Side-chain changes in a minibinder against a bacterial AraC effector-binding domain

The starting design is a 69-residue, three-helix minibinder aimed at a bacterial AraC effector-binding domain-containing protein. All structures and outcomes here are computed predictions, untested by experiment.

Target: MEAGQPAAPPPQANELPAQPGDPFGEEVEFAERRILSIKGGAGWENGFEALRQAFETVQAGLAERKLTADGKPVVVYLRADDAGFDFEAGIPVAGAPETADAPADDRLGIRRTPSGRAVRFTHRGAFDTMDRTYDAMTNLLDEKRLDVGEVYVEEYQTDPLTTPQDQLRVFIYVFPK

Starting binder: MSDDERMERAFRRYLEKLERFLEKHRNDRLLRIFAAYGAFLYLFALFRRNGASRRQQRRYKRRLRRVLR

This is the structural model for those sequences.
């Protein structure tokens, strides 16, 4: 039984077809994606603003380079500690992205996401309930004794900047060692 | 230093920074919401790096929630 669930906006009865439940702990194969991305780092107190600015840069870059988005925005978390985190924020692209466009440093360029066997989780709701999702994730990983790597991916099914706060949908992928 | 001691030191330093941030932005409800999100991302990384047990995770989450209030 789900406990403490807030009053979510209900779908109208029979307006949408029945859908499978959101995955939580589902093993999947995460395919490598080519993303137009920028690398960055931030302290925990200003990480959201850093990610927002990163995605604004990526959006402008799509337009400048006349690239077509081919998937949902992703954040690849590369490393985290008590000082902050490092990330790649990007949008998958289709077609013939220029492979020699990636700079040697953190600047905007074409990069590859992690790939391989992953475990997928879903967050649905507001940002202020994201803690419940990560709480449940850590409990499940510990219960299954799954040792996962430091790198993980958030894939935003809804735009976190423009979607009403209580309607976010995010897939979270961790990669077993 | 043990893995538990290293984890505790890192967590205390993080909490001190978080407390200062929340005090500085006491009247900014949106920043406080995003700080809570970031704090749980931090805990997720801390637990994976240090192999925290279920009991340890519950204790750290409780301490964090107390600060976020």
């Amino acid at each position: 039984m789900e406990a403490g669930q807030p009053a979510a906006p209900p779908p109208q009865a029979n307006e949408l077809p029945a859908q499978p439940g959101d995955p939580f702990g589902e093993e999947v194969e995460f395919a490598e994606r080519r993303i137009l991305s920028i690398k960055g780092g931030a302290g925990w107190e200003n990480g959201f603003e850093a990610l927002r600015q990163a995605f604004e840069t990526v959006q402008a870059g799509l337009a400048e380079r006349k690239l077509t988005a081919d998937g949902k925005p992703v954040v690849v978390y590369l490393r985290a500690d008590d000082a902050g985190f490092d990330f790649e924020a990007g949008i998958p692209v289709a077609g013939a992205p220029e492979t020699a466009d990636a700079p040697a440093d953190d600047r905007l360029g074409i990069r590859r996401t992690p790939s391989g066997r992953a475990v997928r989780f879903t967050h649905r709701g507001a940002f202020d309930t994201m803690d419940r999702t990560y709480d449940a994730m850590t409990n499940l990983l510990d219960e299954k004794r799954l040792d996962v790597g430091e790198v993980y991916v958030e894939e935003y099914q809804t735009d976190p900047l423009t979607t009403p706060q209580d309607q976010l949908r995010v897939f979270i992928y961790v990669f077993p060692k | 230093m043990s893995d538990d001691e290293r984890m505790e030191r890192a967590f205390r330093r993080y909490l001190e920074k978080l407390e200062r941030f929340l005090e500085k932005h006491r009247n900014d409800r949106l920043l406080r919401i995003f700080a809570a999100y970031g704090a749980f991302l931090y805990l997720f990384a801390l637990f994976r790096r240090n192999g925290a047990s279920r009991r340890q995770q519950r204790r750290y989450k409780r301490r964090l929630r107390r600060v976020l209030r």

Helix 2 supplies most of the interface. Its Tyr37 hydrogen-bonds to target Glu154 and Tyr156, while its Leu41 and Phe44 lie among largely aromatic and aliphatic side chains. Arg13 of helix 1 forms a salt bridge with target Asp82, and Lys61 and Arg65 of helix 3 meet the target's acidic Asp131 and Asp135 patch. Each step alters the template, meaning the best design so far.

Problem 1. What does G38Q+K61D do to the starting design?

Solution. The pair is predicted to be neutral and is not kept. Binder Gly38 only grazes target Trp44, while Lys61 bonds with target Asp135 and Thr138. Reversing that charge looks costly, but the variant has no reliable pose, and the contacts do not explain the tie.

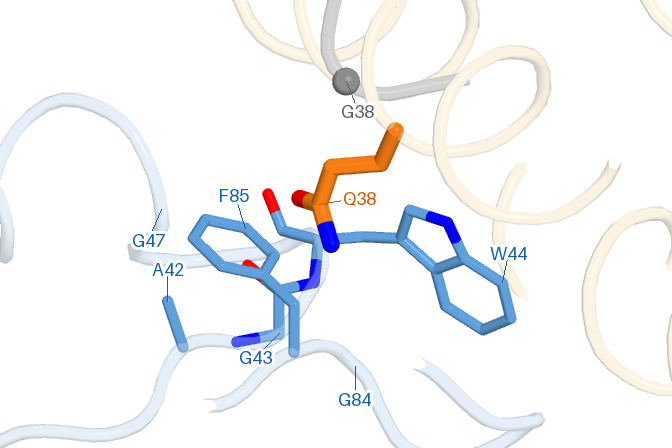
G38Q near target Trp44 and Phe85, with old side chains gray, new ones orange and target residues blue. These views use one predicted model apiece and draw its polar contacts as dashes; the description keeps to bonds found in a majority of the models.

Problem 2. How does G38I+Y42L fare?

Solution. It scores below the template. Binder Tyr42 rests against target Trp44, Asp81 and Asp82. Leucine may cover that surface less well, or isoleucine may crowd the target's Trp44, but the new arrangement is uncertain.

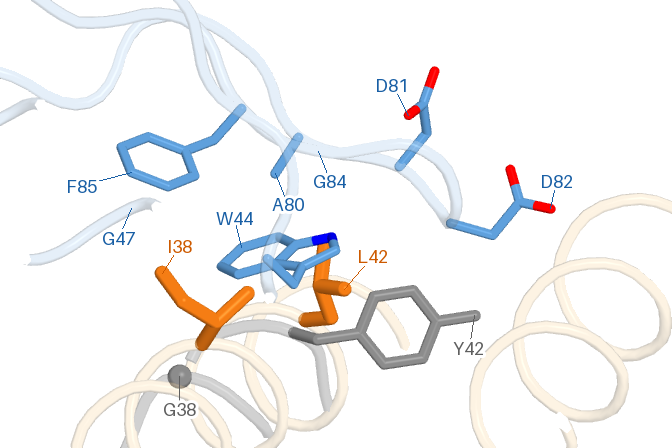
G38I+Y42L overlaid on the template's pose, near target Trp44, Asp81 and Asp82.

Problem 3. What follows from F47E?

Solution. The change is predicted to weaken binding. Binder Phe47 only brushes target Thr138, and the variant cannot be placed confidently, so the contacts offer little explanation.

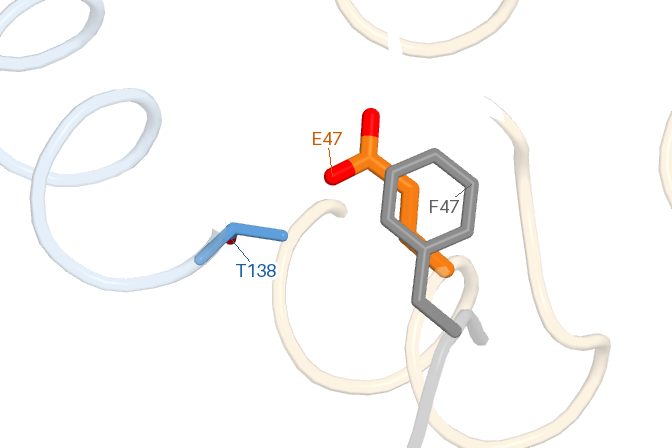
F47E beside target Thr138.

Problem 4. How does L41I+R48Q compare?

Solution. It is a far better predicted binder and becomes the template. Binder Ile41 keeps leucine's contacts with target Tyr77 and Tyr134, trading Trp44 and Tyr152 for Phe48. Binder Gln48 retains only target Val148, giving up arginine's other packing and its backbone hydrogen bonds. Binder Phe44 and Ala45 now reach target Val148 and Glu150, respectively. Helix 2 may seat better, though neither change can be credited alone.

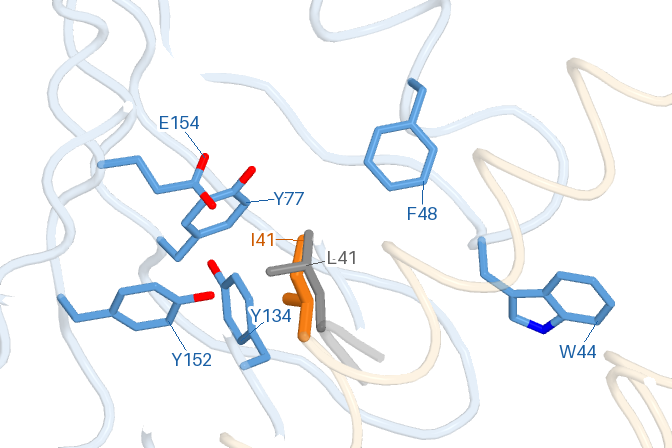
L41I among target Trp44, Phe48, Tyr77 and Tyr134.

Problem 5. What does F44Y do here?

Solution. It is predicted to be strongly deleterious. Binder Phe44 occupies a pocket of target Met137, Val148, Tyr152 and Val174. No dependable pose emerges with tyrosine; as this template sits, the added hydroxyl may lack room or a partner.

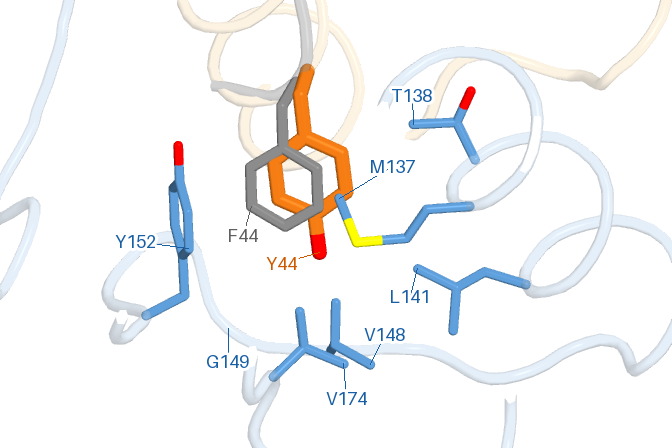
F44Y overlaid on the template's pose, among target Met137, Val148 and Tyr152.

Problem 6. What is the effect of R13M+I33Y?

Solution. A much weaker binder is expected. Methionine cannot replace binder Arg13's salt bridge to target Asp82, and tyrosine may be too bulky where Ile33 meets target Phe127 and Asp128. Either could account for the loss, and the variant's placement is unresolved.

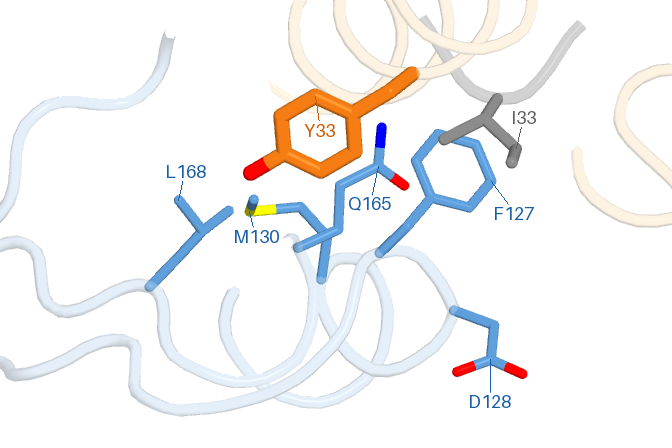
I33Y near target Phe127 and Asp128.

Problem 7. Where does L30W+K61R stand?

Solution. It scores far below the template. Binder Leu30 skims target Gln165, while Lys61 bonds with target Asp135, Thr138 and Asn139. Arginine keeps the charge but may fit that network poorly, and tryptophan adds considerable bulk. Without a trustworthy pose, both explanations are tentative.

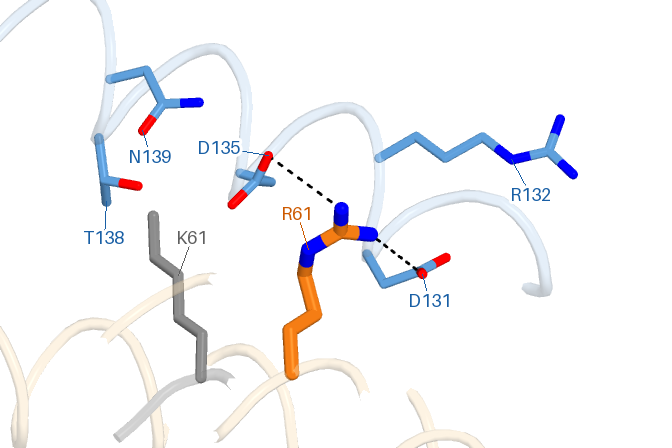
K61R near target Asp135, Thr138 and Asn139.

Problem 8. What happens with F34H?

Solution. The result is a poorer predicted binder. Binder Phe34 touches target Phe48 and Phe127, whereas histidine keeps only Phe48, suggesting that this patch prefers a larger, nonpolar ring. Binder Arg54 also comes near target Arg145, a possible repulsion.

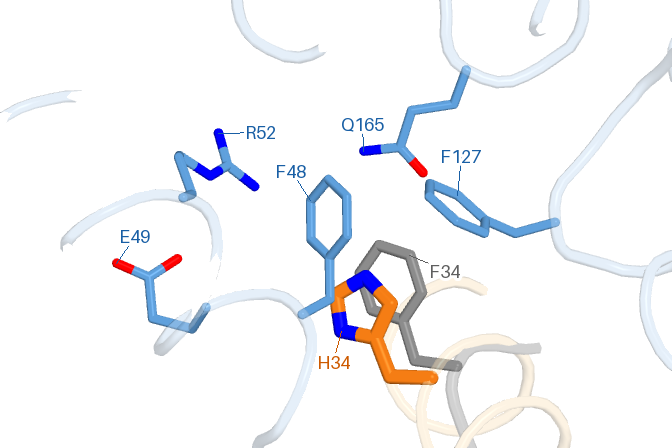
F34H near target Phe48 and Phe127.

Problem 9. How does F40K+Y42H perform?

Solution. It is predicted to weaken binding greatly. Binder Phe40 lies against target Asp131, Tyr134 and Asp135, and Tyr42 against target Asp81. Lysine might seem suited to those acids, yet the pair yields no convincing pose. Charge alone does not explain this, and the histidine may be responsible.

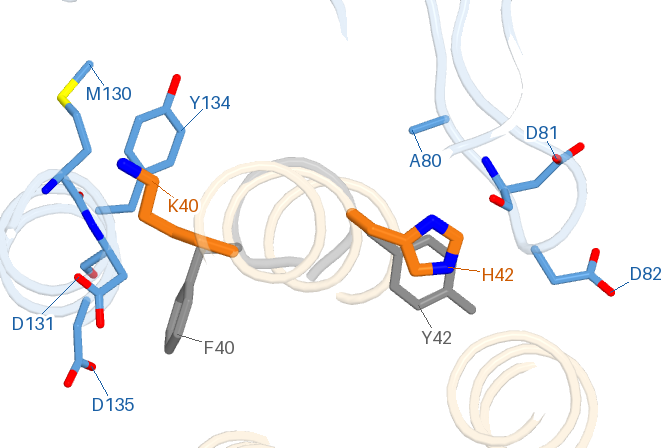
F40K+Y42H overlaid on the template's pose, near target Asp81, Asp131 and Tyr134.

Problem 10. What does Q48I bring?

Solution. This variant is a far poorer predicted binder. Isoleucine still touches target Val148, but the binder shifts. Despite new contacts with target His123, Phe127 and Met130, binder Lys17 loses its salt bridge to target Asp82, and Ile33 leaves target Phe127 and Asp128. A branched, nonpolar side chain here seems to unsettle distant parts of the interface.

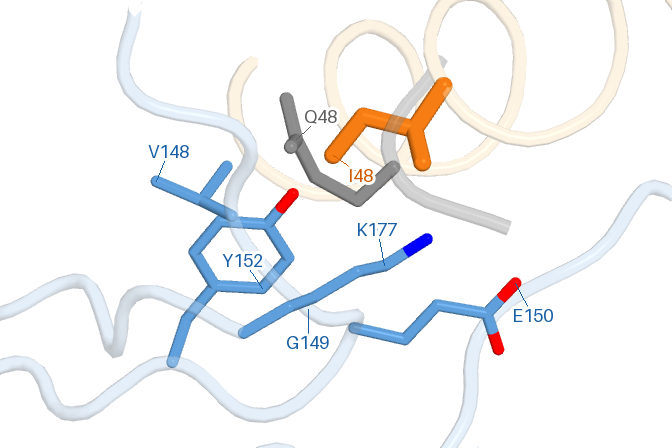
Q48I near target Val148 and Glu150.

Problem 11. What comes of Y14R+F40R?

Solution. The pair is predicted to be highly deleterious. It removes the binder rings lying on target Trp44 and Asp82 (Tyr14) and on target Asp131, Tyr134 and Asp135 (Phe40). Flexible arginines may fit these surfaces poorly, though their positions are uncertain.

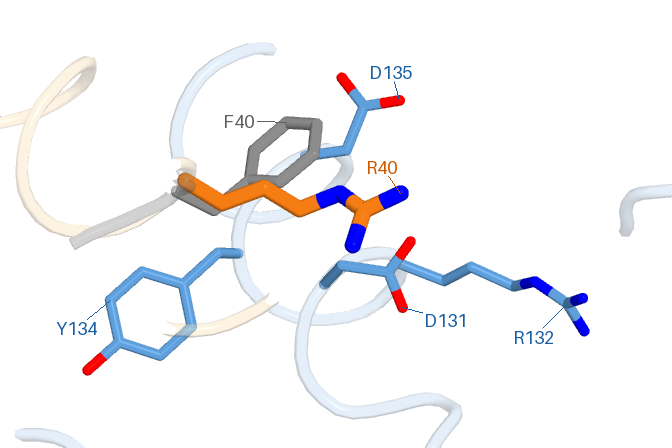
F40R overlaid on the template's pose, near target Asp131, Arg132 and Asp135.

Problem 12. How does R13F+Y37A turn out?

Solution. It scores far below the template. Binder Tyr37 sits among target Phe48, Phe127, Met130 and Tyr134 and hydrogen-bonds to Tyr77, Glu154 and Tyr156. Alanine can neither fill that site nor make those bonds, and R13F removes the charge paired with target Asp82. Both losses plausibly matter; no reliable pose is found.

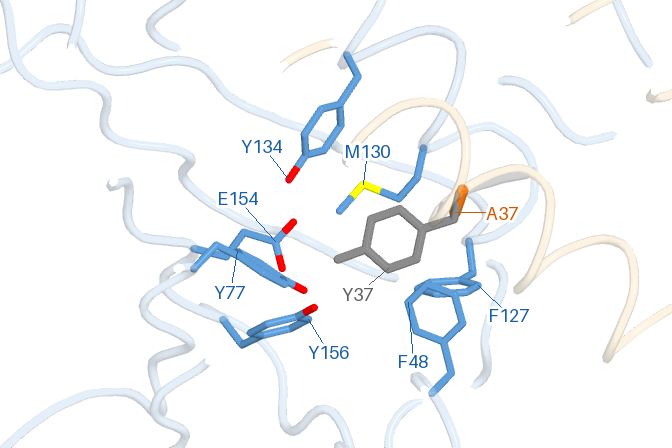
Y37A overlaid on the template's pose, among target Phe127, Glu154 and Tyr156.

Problem 13. What is the effect of I33L?

Solution. It is predicted to be beneficial and joins the template. Binder Ile33 touches target Phe127 and Asp128, while leucine keeps only Asp128, and binder Tyr37 loses its hydrogen bond to target Tyr77. These contacts do not explain the gain; leucine's greater preference for helices might.

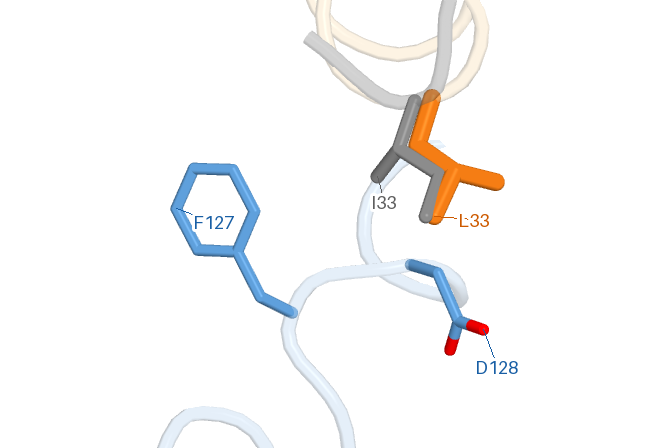
I33L beside target Phe127 and Asp128.

Problem 14. How does Y37H+F40D fare?

Solution. The pair is predicted to strengthen binding and is carried forward. Binder His37 keeps target Phe127, Met130, Tyr134 and the Glu154 hydrogen bond, but loses Phe48 and Tyr156. Binder Asp40 stays against target Asp131 and Tyr134, leaves Asp135, and gains a hydrogen bond to the Asp131 backbone.

Nearby, binder Leu31, Leu33 and Phe34 gain target Phe48, Phe127 and Gly47, respectively, while binder Phe34 and Phe44 lose target Phe127 and Val148. The smaller side chains may let helix 2 settle differently, offsetting the cost of an acid among acids, but their separate effects are unknown.

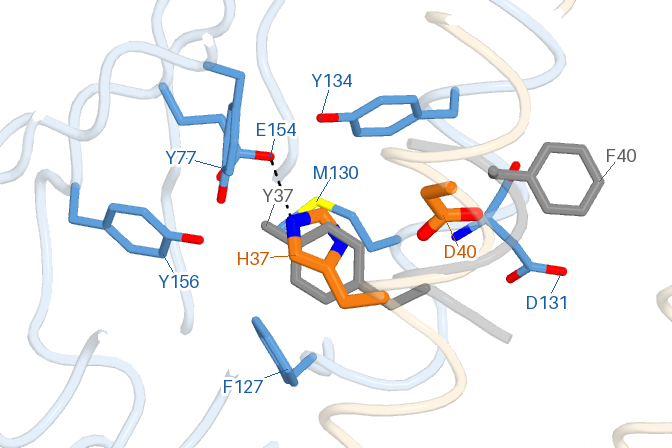
Y37H+F40D among target Asp131, Tyr134 and Glu154.

Problem 15. What does F44Y do on this template?

Solution. Here it is predicted to be neutral, so Phe44 stays. Tyrosine preserves the contacts with target Tyr134, Met137, Tyr152 and Val174, adding Glu150 and a hydrogen bond to the Gly149 backbone. The contrast with step 5 suggests that the intervening changes let the hydroxyl find a partner.

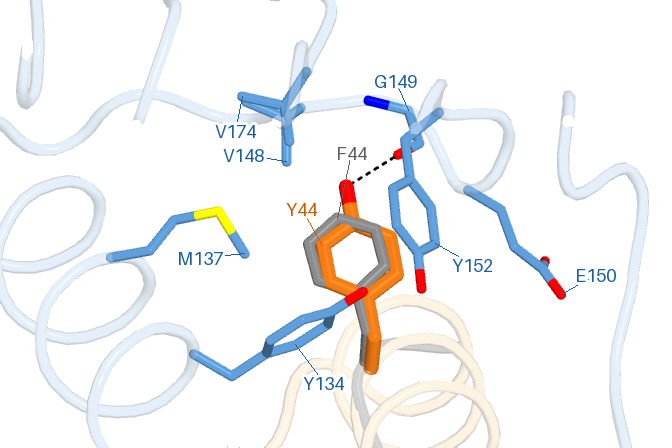
F44Y among target Met137, Gly149 and Tyr152.

Problem 16. What follows from F44L+A45E?

Solution. The variant is expected to be a much weaker binder. Leucine may underfill the pocket around binder Phe44, and glutamate puts bulk and negative charge where Ala45 meets target Ala80 and Glu150. No confident model of the complex is available to check either idea.

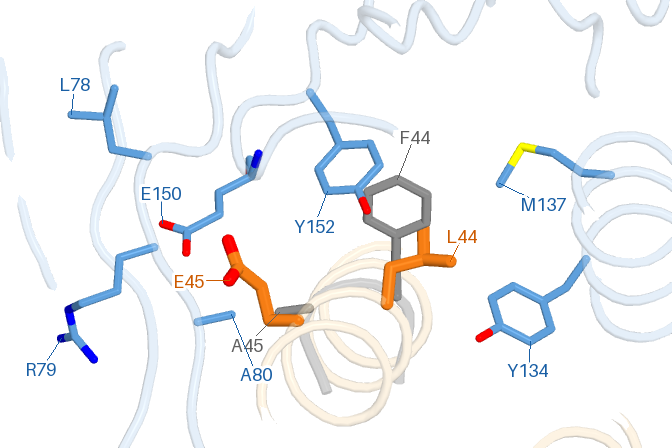
F44L+A45E near target Ala80, Glu150 and Tyr152.

The best design overall carries I33L+Y37H+F40D+L41I+R48Q. It has a confidently modelled interface and is a far better predicted binder than the start.

Final binder: MSDDERMERAFRRYLEKLERFLEKHRNDRLLRLFAAHGADIYLFALFQRNGASRRQQRRYKRRLRRVLR

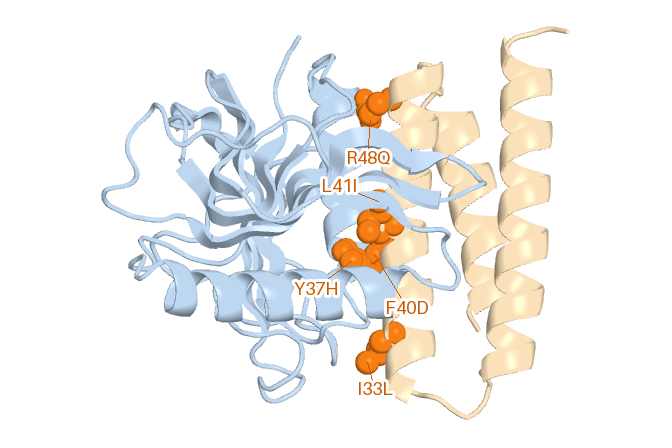
The final complex, with the target pale blue, the binder pale orange and changed side chains as orange spheres.

For this target, the predictions favor an interface carried by binder helix 2. It presents leucine at 33 toward target Phe127, phenylalanine at 34 toward target Phe48, and an aromatic ring at 44 in the target's Met137 and Tyr152 pocket. Position 37 suits a ring that hydrogen-bonds to target Glu154. Binder His37 with Asp40, and Ile41 with Gln48, are favored as pairs. On the flanks, the favored design keeps Tyr14 and Tyr42 against target Trp44, and positive charges at 13, 61 and 65 facing target aspartates.

The predictions disfavor histidine at binder position 34, glutamate at 47 and isoleucine at 48. Paired changes argue less firmly against positive charge at 40, glutamate at 45, or losing Arg13 or Tyr42. Tyrosine at 44 ranges from neutral to strongly deleterious depending on the template, making phenylalanine the safer predicted choice.